Engineer: A tryptophan sits in a loop beside the helices of our target, a YqcC-like domain-containing protein from Pseudoalteromonas. The binder is a nanobody, numbered sequentially rather than by an antibody scheme.

Target: MSKNTQVNELLRRLTRVLIDAQLWLLTPIEPKKLLSSEPFFCDTLQFEQWLQFVFIPKLQQLLDARSPLPTKVSIAPMAEVHFSDHACFLSLHTVLSELDDTLSGGKAC

Starting nanobody: QVQLQESGGGLVQPGGSLRLSCAASGFTNSTDNLSWVRQAPGEGREWVSVIILNLGVTYYVDSVKGRFTIARDNVKNTLYLLMDSLKSDDTAVYYCAKGPYYNLAEAGNYWGQGTQVTVSS

The two are predicted to dock like this:
């Protein structure tokens, strides 16, 4: 499975984890909340909102354009910080760890 | 250009039923969300129901759960909204929309022209 195909699948799994945990919003987010310069938009977004409205769209857009994917990615620790006691933690951390590994240290396909 | 055309609206009494249809005139990507969105006069747009195609997932806003059903005919590339037990609060223009699975914002989606649903009491 190619790196791009694997990242596509991981984005679908991440989306499904967020949906099953009832963390996926069905309403548009205020556009001004997307104008942060802080890491993970921590001043305007919850971590799961950053995943839904910033991270997933960015990666999907790069995949669709066949543009280079980021290669220094470490997102799984945020699940440890924000979700360690949540019922979805194992599922969320697993998919984010696989994304981190695939993007940051995976073998070239 | 992708075009979406809604039909099936009309005047109905409370407790009645309608089936809305949305025909797409372009390819629908398997990673798209398809949604029904409504707007009552003087109100903002409200996402009523969403289907995310390749996840097989559907959503409904709480006010319509158990009354509305979103469905898709893959062969005809047509999206439906089956509306039962209609209430006066359901009166609105209903739009179908198509966009990437991650995008529920008005920008970046394709929109139909809308079909009027009026529930008279």
């Amino acid at each position: 499975m190619s790196k791009n195909t694997q990242v596509n699948e991981l984005l679908r799994r991440l989306t499904r984890v967020l949906i099953d945990a009832q963390l996926w919003l069905l309403t548009p987010i205020e556009p001004k909340k997307l104008l942060s310069s802080e890491p993970f938009f921590c001043d305007t977004l919850q971590f799961e909102q950053w995943l839904q409205f910033v991270f997933i769209p960015k990666l999907q857009q790069l995949l669709d354009a066949r543009s280079p994917l980021p290669t220094k990615v470490s997102i799984a620790p945020m699940a440890e910080v924000h979700f360690s006691d949540h019922a979805c933690f194992l599922s969320l951390h697993t998919v984010l760890s696989e994304l981190d590994d695939t993007l940051s240290g995976g073998k070239a396909c | 250009q992708v075009q979406l055309q809604e039909s099936g609206g009309g005047l109905v009494q409370p407790g009645g039923s309608l089936r809305l249809s949305c025909a797409a005139s372009g390819f629908t990507n398997s990673t798209d969300n398809l949604s029904w969105v409504r707007q009552a006069p003087g109100e903002g747009r409200e996402w009523v129901s969403v289907i995310i195609l390749n996840l097989g997932v559907t959503y409904y806003v709480d006010s319509v759960k158990g009354r509305f059903t979103i469905a898709r005919d893959n062969v005809k590339n047509t999206l439906y909204l089956l509306m039962d037990s209609l209430k006066s609060d359901d009166t609105a223009v209903y739009y179908c929309a198509k966009g990437p699975y991650y995008n529920l914002a008005e920008a970046g989606n394709y929109w139909g022209q809308g079909t009027q649903v009026t529930v008279s009491s």

Analyst: Every structure and outcome here reflects a computed picture of the interface, not a laboratory measurement.

Engineer: In the binder's CDR3, L104 rests against target L26. Does L104Y strengthen predicted binding?

Analyst: No, predicted binding gets weaker. The variant has no reliable placement on the target, so contacts cannot explain why.

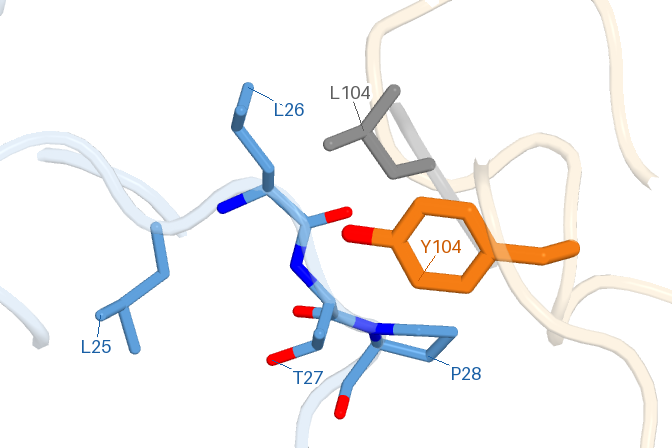
L104Y is overlaid on the earlier pose near target L26 and P28, with the old side chain gray, the new one orange and target residues blue. The close-ups each come from a single predicted structure, whose polar contacts are dashed; a bond that most other predictions lack is treated as absent in the text.

Engineer: Is L104F, at that same contact with target L26, better, worse or the same as the baseline, our best design so far?

Analyst: Worse in the prediction, again with an uncertain pose. Phenylalanine has no hydroxyl, so that group alone probably doesn't explain the tyrosine result.

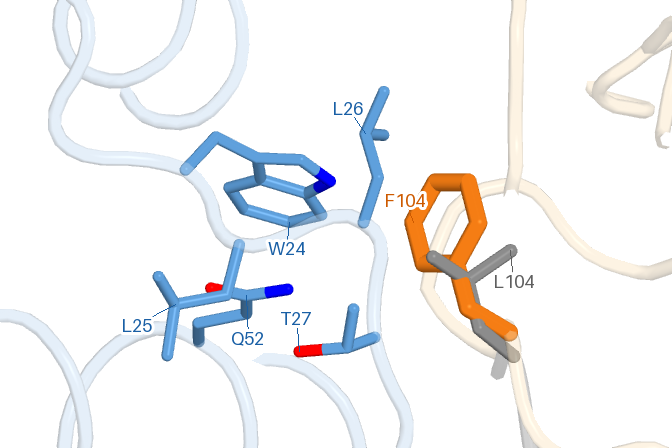
L104F is shown with target W24, L26 and Q52.

Engineer: Binder A105, in CDR3, only grazes target P28. A105Y would impair recognition. True?

Analyst: True, recognition is predicted to suffer. No dependable pose emerges; perhaps a large ring lacks room beside the target loop.

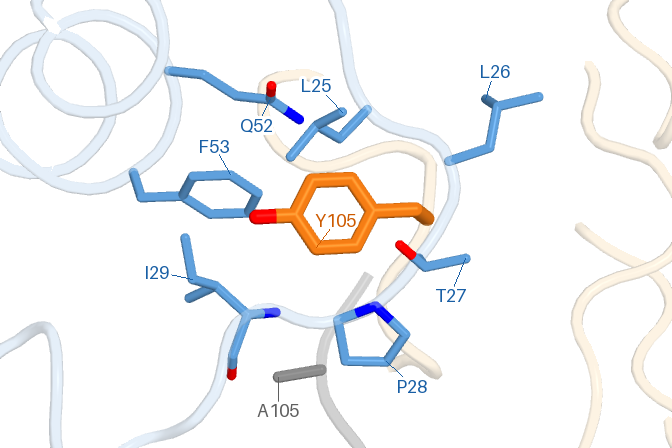
A105Y is overlaid on the earlier pose near target P28, I29 and F53.

Engineer: Binder Y101, also in CDR3, contacts target T15, I56 and Q60, with a hydrogen bond to Q60. True or false: Y101V would cost some binding.

Analyst: True, predicted binding drops. The placement is unresolved, but valine probably cannot span those helical residues, and its side chain cannot hydrogen-bond.

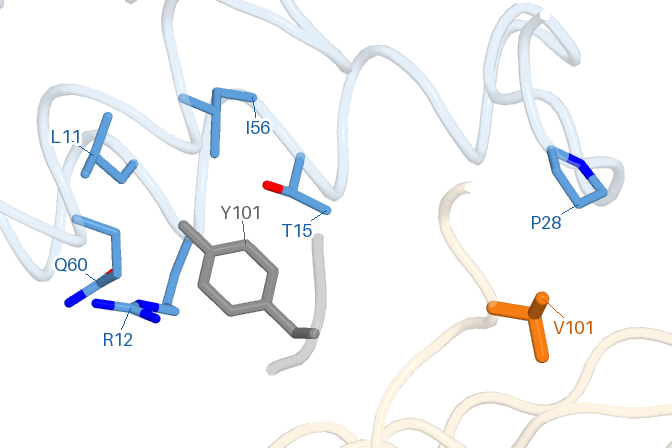
Y101V is overlaid on the earlier pose near target T15, I56 and Q60.

Engineer: In the binder's CDR2, Y59 lies against target I19 and L26. Does Y59L strengthen binding?

Analyst: Yes, it strengthens predicted binding and enters the baseline. Leucine keeps target L26 but loses I19. It may suit this nonpolar patch better, though the contacts alone don't explain the gain.

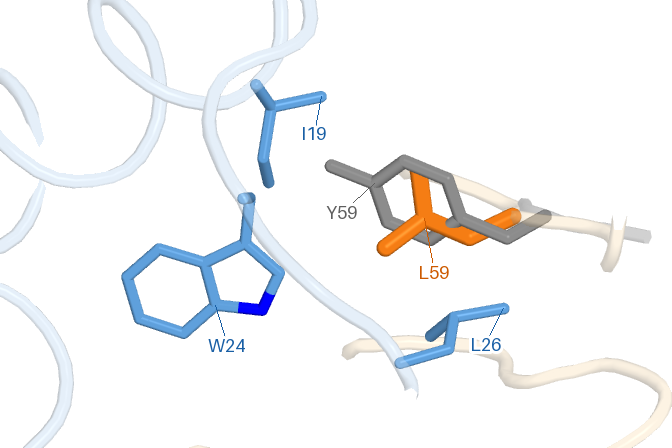
Y59L is shown with target I19, W24 and L26.

Engineer: Binder L59 now touches target L26, while Y102 in CDR3 meets target P57, Q60 and Q61. Is L59V with Y102V better, worse or the same?

Analyst: Far worse, as modelled, with no trustworthy pose. Shorter side chains may leave both patches uncovered, but neither change can be singled out.

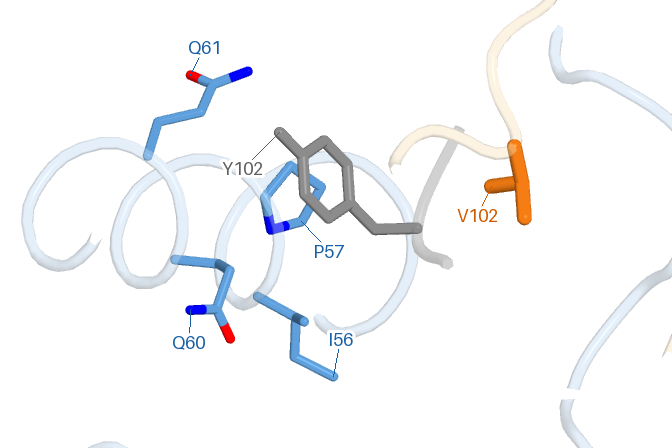
Y102V is overlaid on the earlier pose near target P57, Q60 and Q61.

Engineer: Y101H with Y102D replaces the binder rings covering target T15, I56, P57, Q60 and Q61. That would impair recognition. True?

Analyst: True, predicted recognition is badly impaired, and the binder's position is uncertain. Smaller, more polar residues plausibly cover the helices poorly, though their separate effects are unknown.

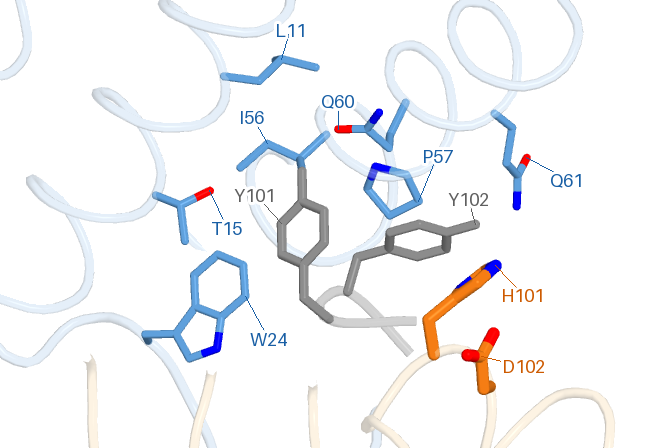
Y101H and Y102D are overlaid on the earlier pose near target T15, I56, P57 and Q60.

Engineer: Binder L104 currently touches target L26 and P28. True or false: L104W would cost some binding.

Analyst: True, some computed binding is lost. Tryptophan keeps only target P28. Binder framework residue W47 picks up target L26, and binder Y102 hydrogen-bonds to target D64. The bulky ring may shift the interface into a poorer fit despite those additions.

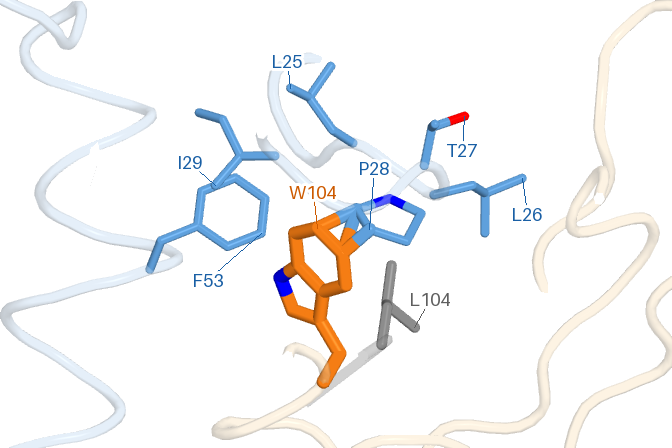
L104W is shown with target L26, P28 and F53.

Engineer: Binder V50, in CDR2, touches target L26, and binder Y101 still meets target T15, I56 and Q60. Does V50I with Y101N strengthen binding?

Analyst: No, predicted binding gets much weaker, with no settled pose. Losing the ring is a plausible cause, given Y101V, but V50I may contribute.

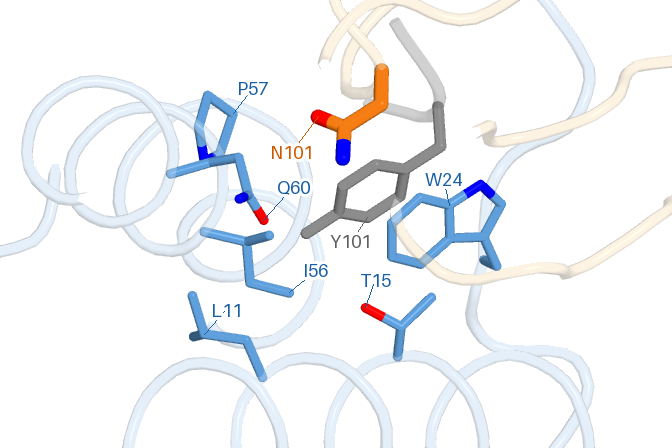
Y101N is shown with target T15, I56 and Q60.

Engineer: Binder L104 lies against target L26 and P28, while A107 in CDR3 has no consistent target contact. Is L104Y with A107E better, worse or the same?

Analyst: Far better in the prediction, and both changes join the baseline. Binder Y104 hydrogen-bonds to target W24 and nestles against W24 and L26. Binder E107 makes no lasting contact, and binder W47 leaves target P28.

Tyrosine's mix of ring and polar group appears to suit the loop. Yet L104Y alone hurts the starting design, so its benefit may depend on binder L59, E107 or both.

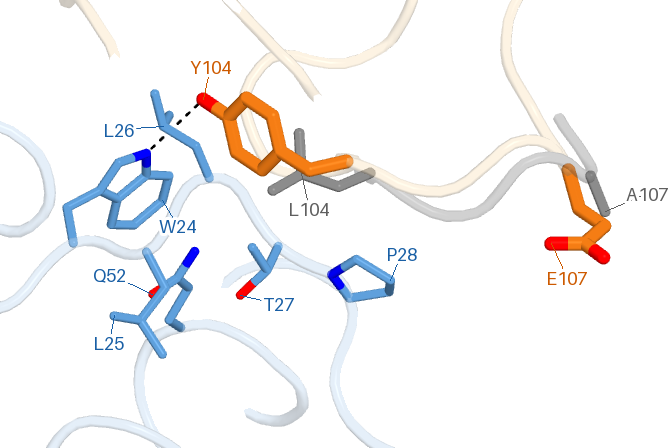
L104Y and A107E are shown with target W24, L26 and P28.

Engineer: Binder L55, in CDR2, leans on target R12 and T15. L55E would impair recognition. True?

Analyst: True, modelled recognition falls sharply, leaving no reliable pose. An acid near arginine looks attractive, but arginine also has a hydrocarbon stem, and nonpolar packing may matter more here.

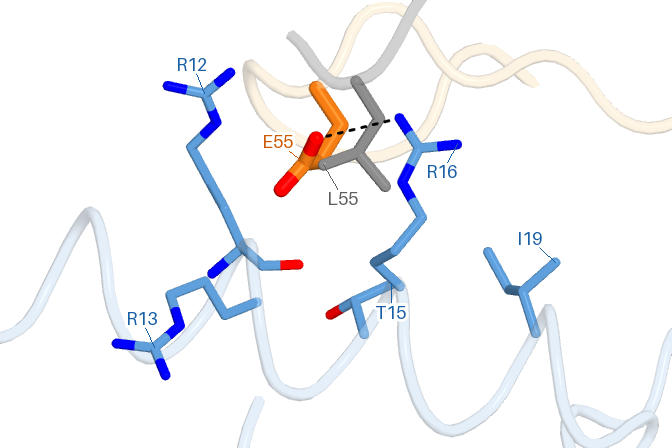
L55E is shown with target R12, T15 and R16.

Engineer: In this baseline, binder L59 touches target I19 and L26, and binder Y104 engages target W24 and L26. True or false: L59Y with Y104L would cost some binding.

Analyst: True, much of the predicted binding is lost, and the placement is unclear. This variant is the starting design plus A107E, so that glutamate seems insufficient by itself.

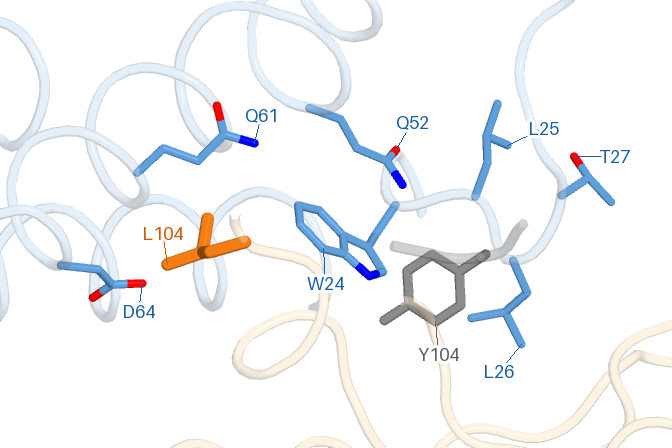
Y104L is overlaid on the earlier pose near target W24 and L26.

Engineer: Binder V57, in CDR2, rests on target R16. Does V57I strengthen binding?

Analyst: No, predicted binding stays about the same, so the baseline keeps valine. Isoleucine also touches target R16, and its extra carbon apparently adds little.

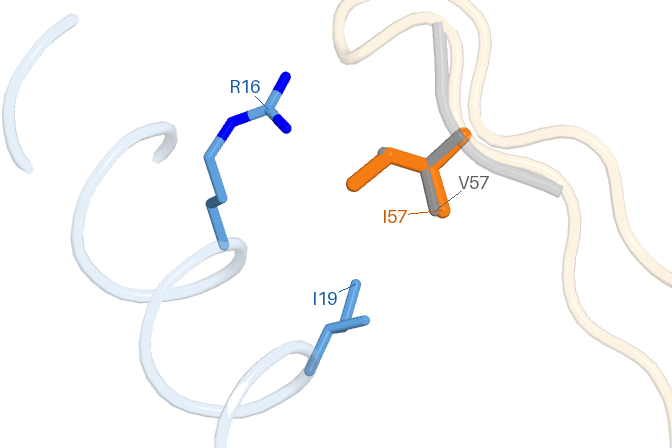
V57I is shown with target R16 and I19.

Engineer: Binder Y101 now contacts target T15, W24, I56 and Q60, and binder Y104 meets target W24 and L26. Is Y101N with Y104M better, worse or the same?

Analyst: Far worse, as computed. Neither replacement holds a steady contact, while binder W47 settles against target L26 and P28. Removing both rings and their hydrogen bonds probably loosens CDR3, though the blame cannot be divided.

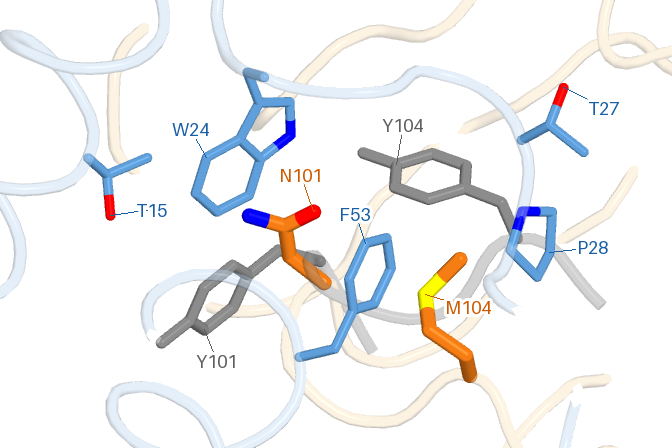
Y101N and Y104M are shown near target T15, W24 and P28, with the old binder overlaid on the new pose.

Engineer: Binder L55 touches target R12 and T15, and binder V57 touches target R16. L55D with V57W would impair recognition. True?

Analyst: True, the predicted impairment is large, with no convincing pose. The acid echoes L55E, but tryptophan might also crowd the helix.

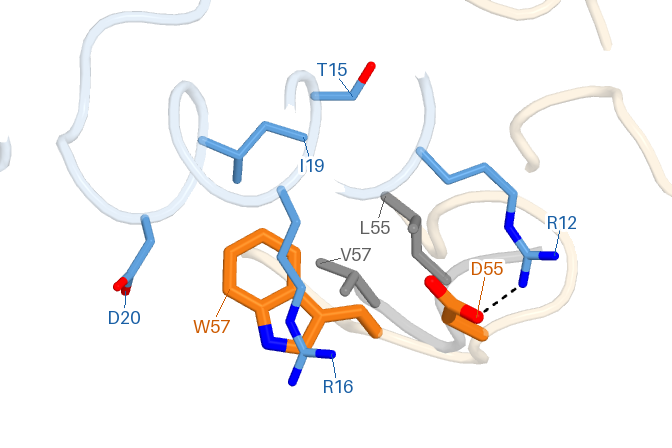
L55D and V57W are shown with target R12, T15, R16 and I19.

Engineer: Take binder Y101 again, spanning target T15, W24, I56 and Q60. True or false: Y101K would cost some binding.

Analyst: True, predicted binding falls steeply. Lysine hydrogen-bonds to target N8 and, of the old partners, touches only Q60. Binder N54, V57 and L59 lose their packing against target R12, R16 and I19 respectively, while binder W47 gains target L26 and P28. This suggests the tyrosine helps position CDR2 as well.

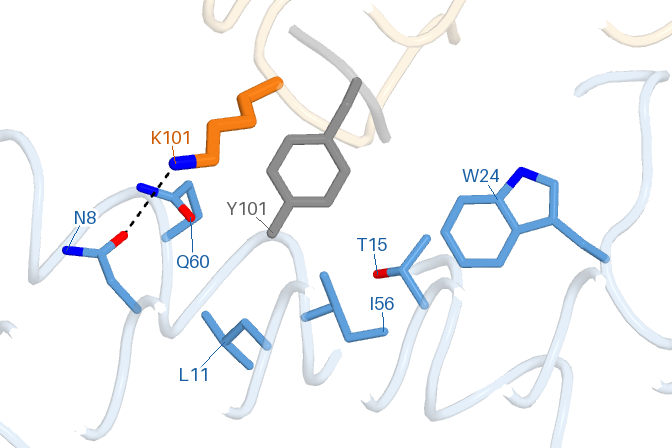
Y101K is shown with target N8, T15, W24 and Q60.

Engineer: Does Y101E, replacing that same binder ring and its hydrogen bond to target Q60, strengthen binding?

Analyst: No, binding is expected to be far weaker, and the pose is unresolved. Glutamate likely lacks the broad surface this partly nonpolar patch needs, and burying its charge would be costly.

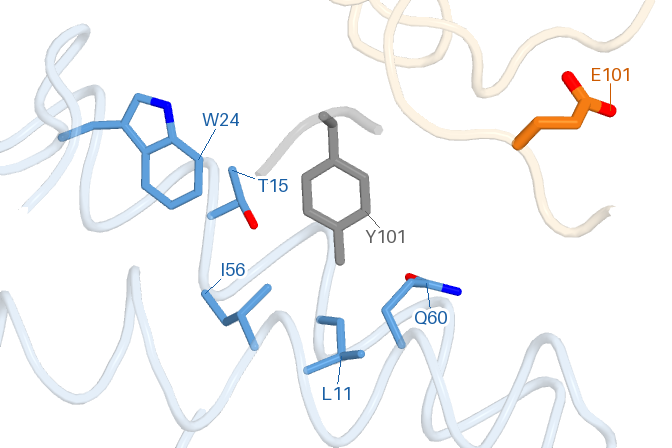
Y101E is overlaid on the earlier pose near target T15, W24, I56 and Q60.

Engineer: Back to binder L55, against target R12 and T15. Is L55V better, worse or the same?

Analyst: About the same in the prediction, so leucine stays. Valine keeps target T15 and trades R12 for R16. Set beside the acidic variants, this suggests nonpolar character matters more than exact shape.

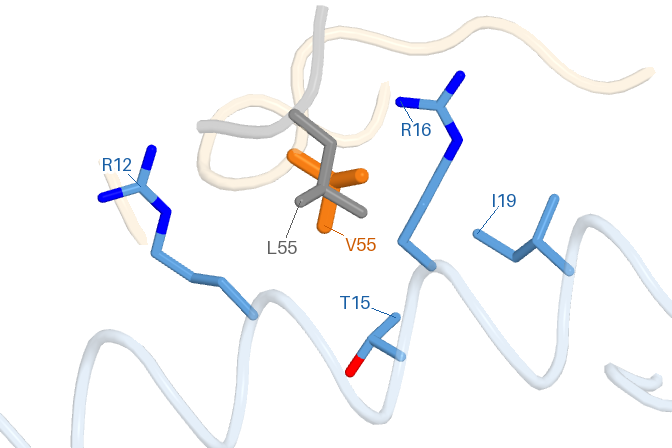
L55V is shown with target R12, T15 and R16.

Engineer: Which design comes out best overall?

Analyst: The one carrying Y59L, L104Y and A107E. It is predicted to bind far better than the start, with a confidently modelled interface.

Final nanobody: QVQLQESGGGLVQPGGSLRLSCAASGFTNSTDNLSWVRQAPGEGREWVSVIILNLGVTLYVDSVKGRFTIARDNVKNTLYLLMDSLKSDDTAVYYCAKGPYYNYAEEGNYWGQGTQVTVSS

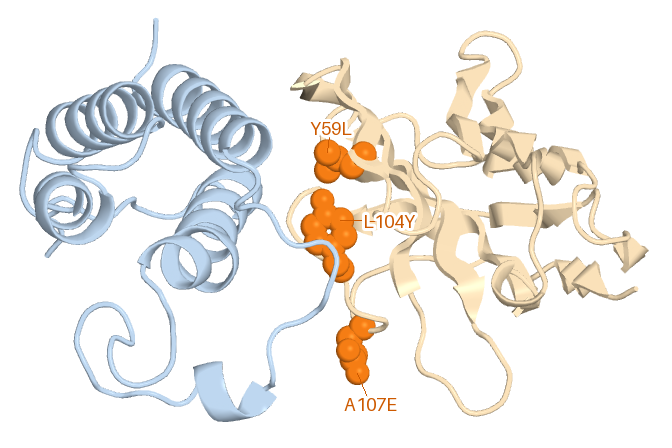
The whole final complex shows the target in pale blue and the binder in pale orange, with side chains that differ from the start as orange spheres.

Engineer: What does this target want from a binder?

Analyst: The predictions favor tyrosines in CDR3 that both pack and hydrogen-bond. Binder Y101 spans target T15, W24, I56 and Q60, and every variant replacing it fares worse. Binder Y102 covers target P57 and Q60 and bonds to Q61, though it is never changed alone. Binder Y104 engages target W24 and L26, and is favored in the company of binder L59 and E107.

In CDR2, they favor modest nonpolar side chains: leucine or valine at 55 beside target T15, valine or isoleucine at 57 against target R16, and leucine at 59 over target I19 and L26. Binder V50 also meets target L26, and binder N54 adds packing and a backbone hydrogen bond with target R12.

They argue against acids at binder position 55 despite the nearby arginines, and against small or charged replacements at 101. In the backgrounds tried, they also disfavor phenylalanine or tryptophan at binder position 104 and tyrosine at 105.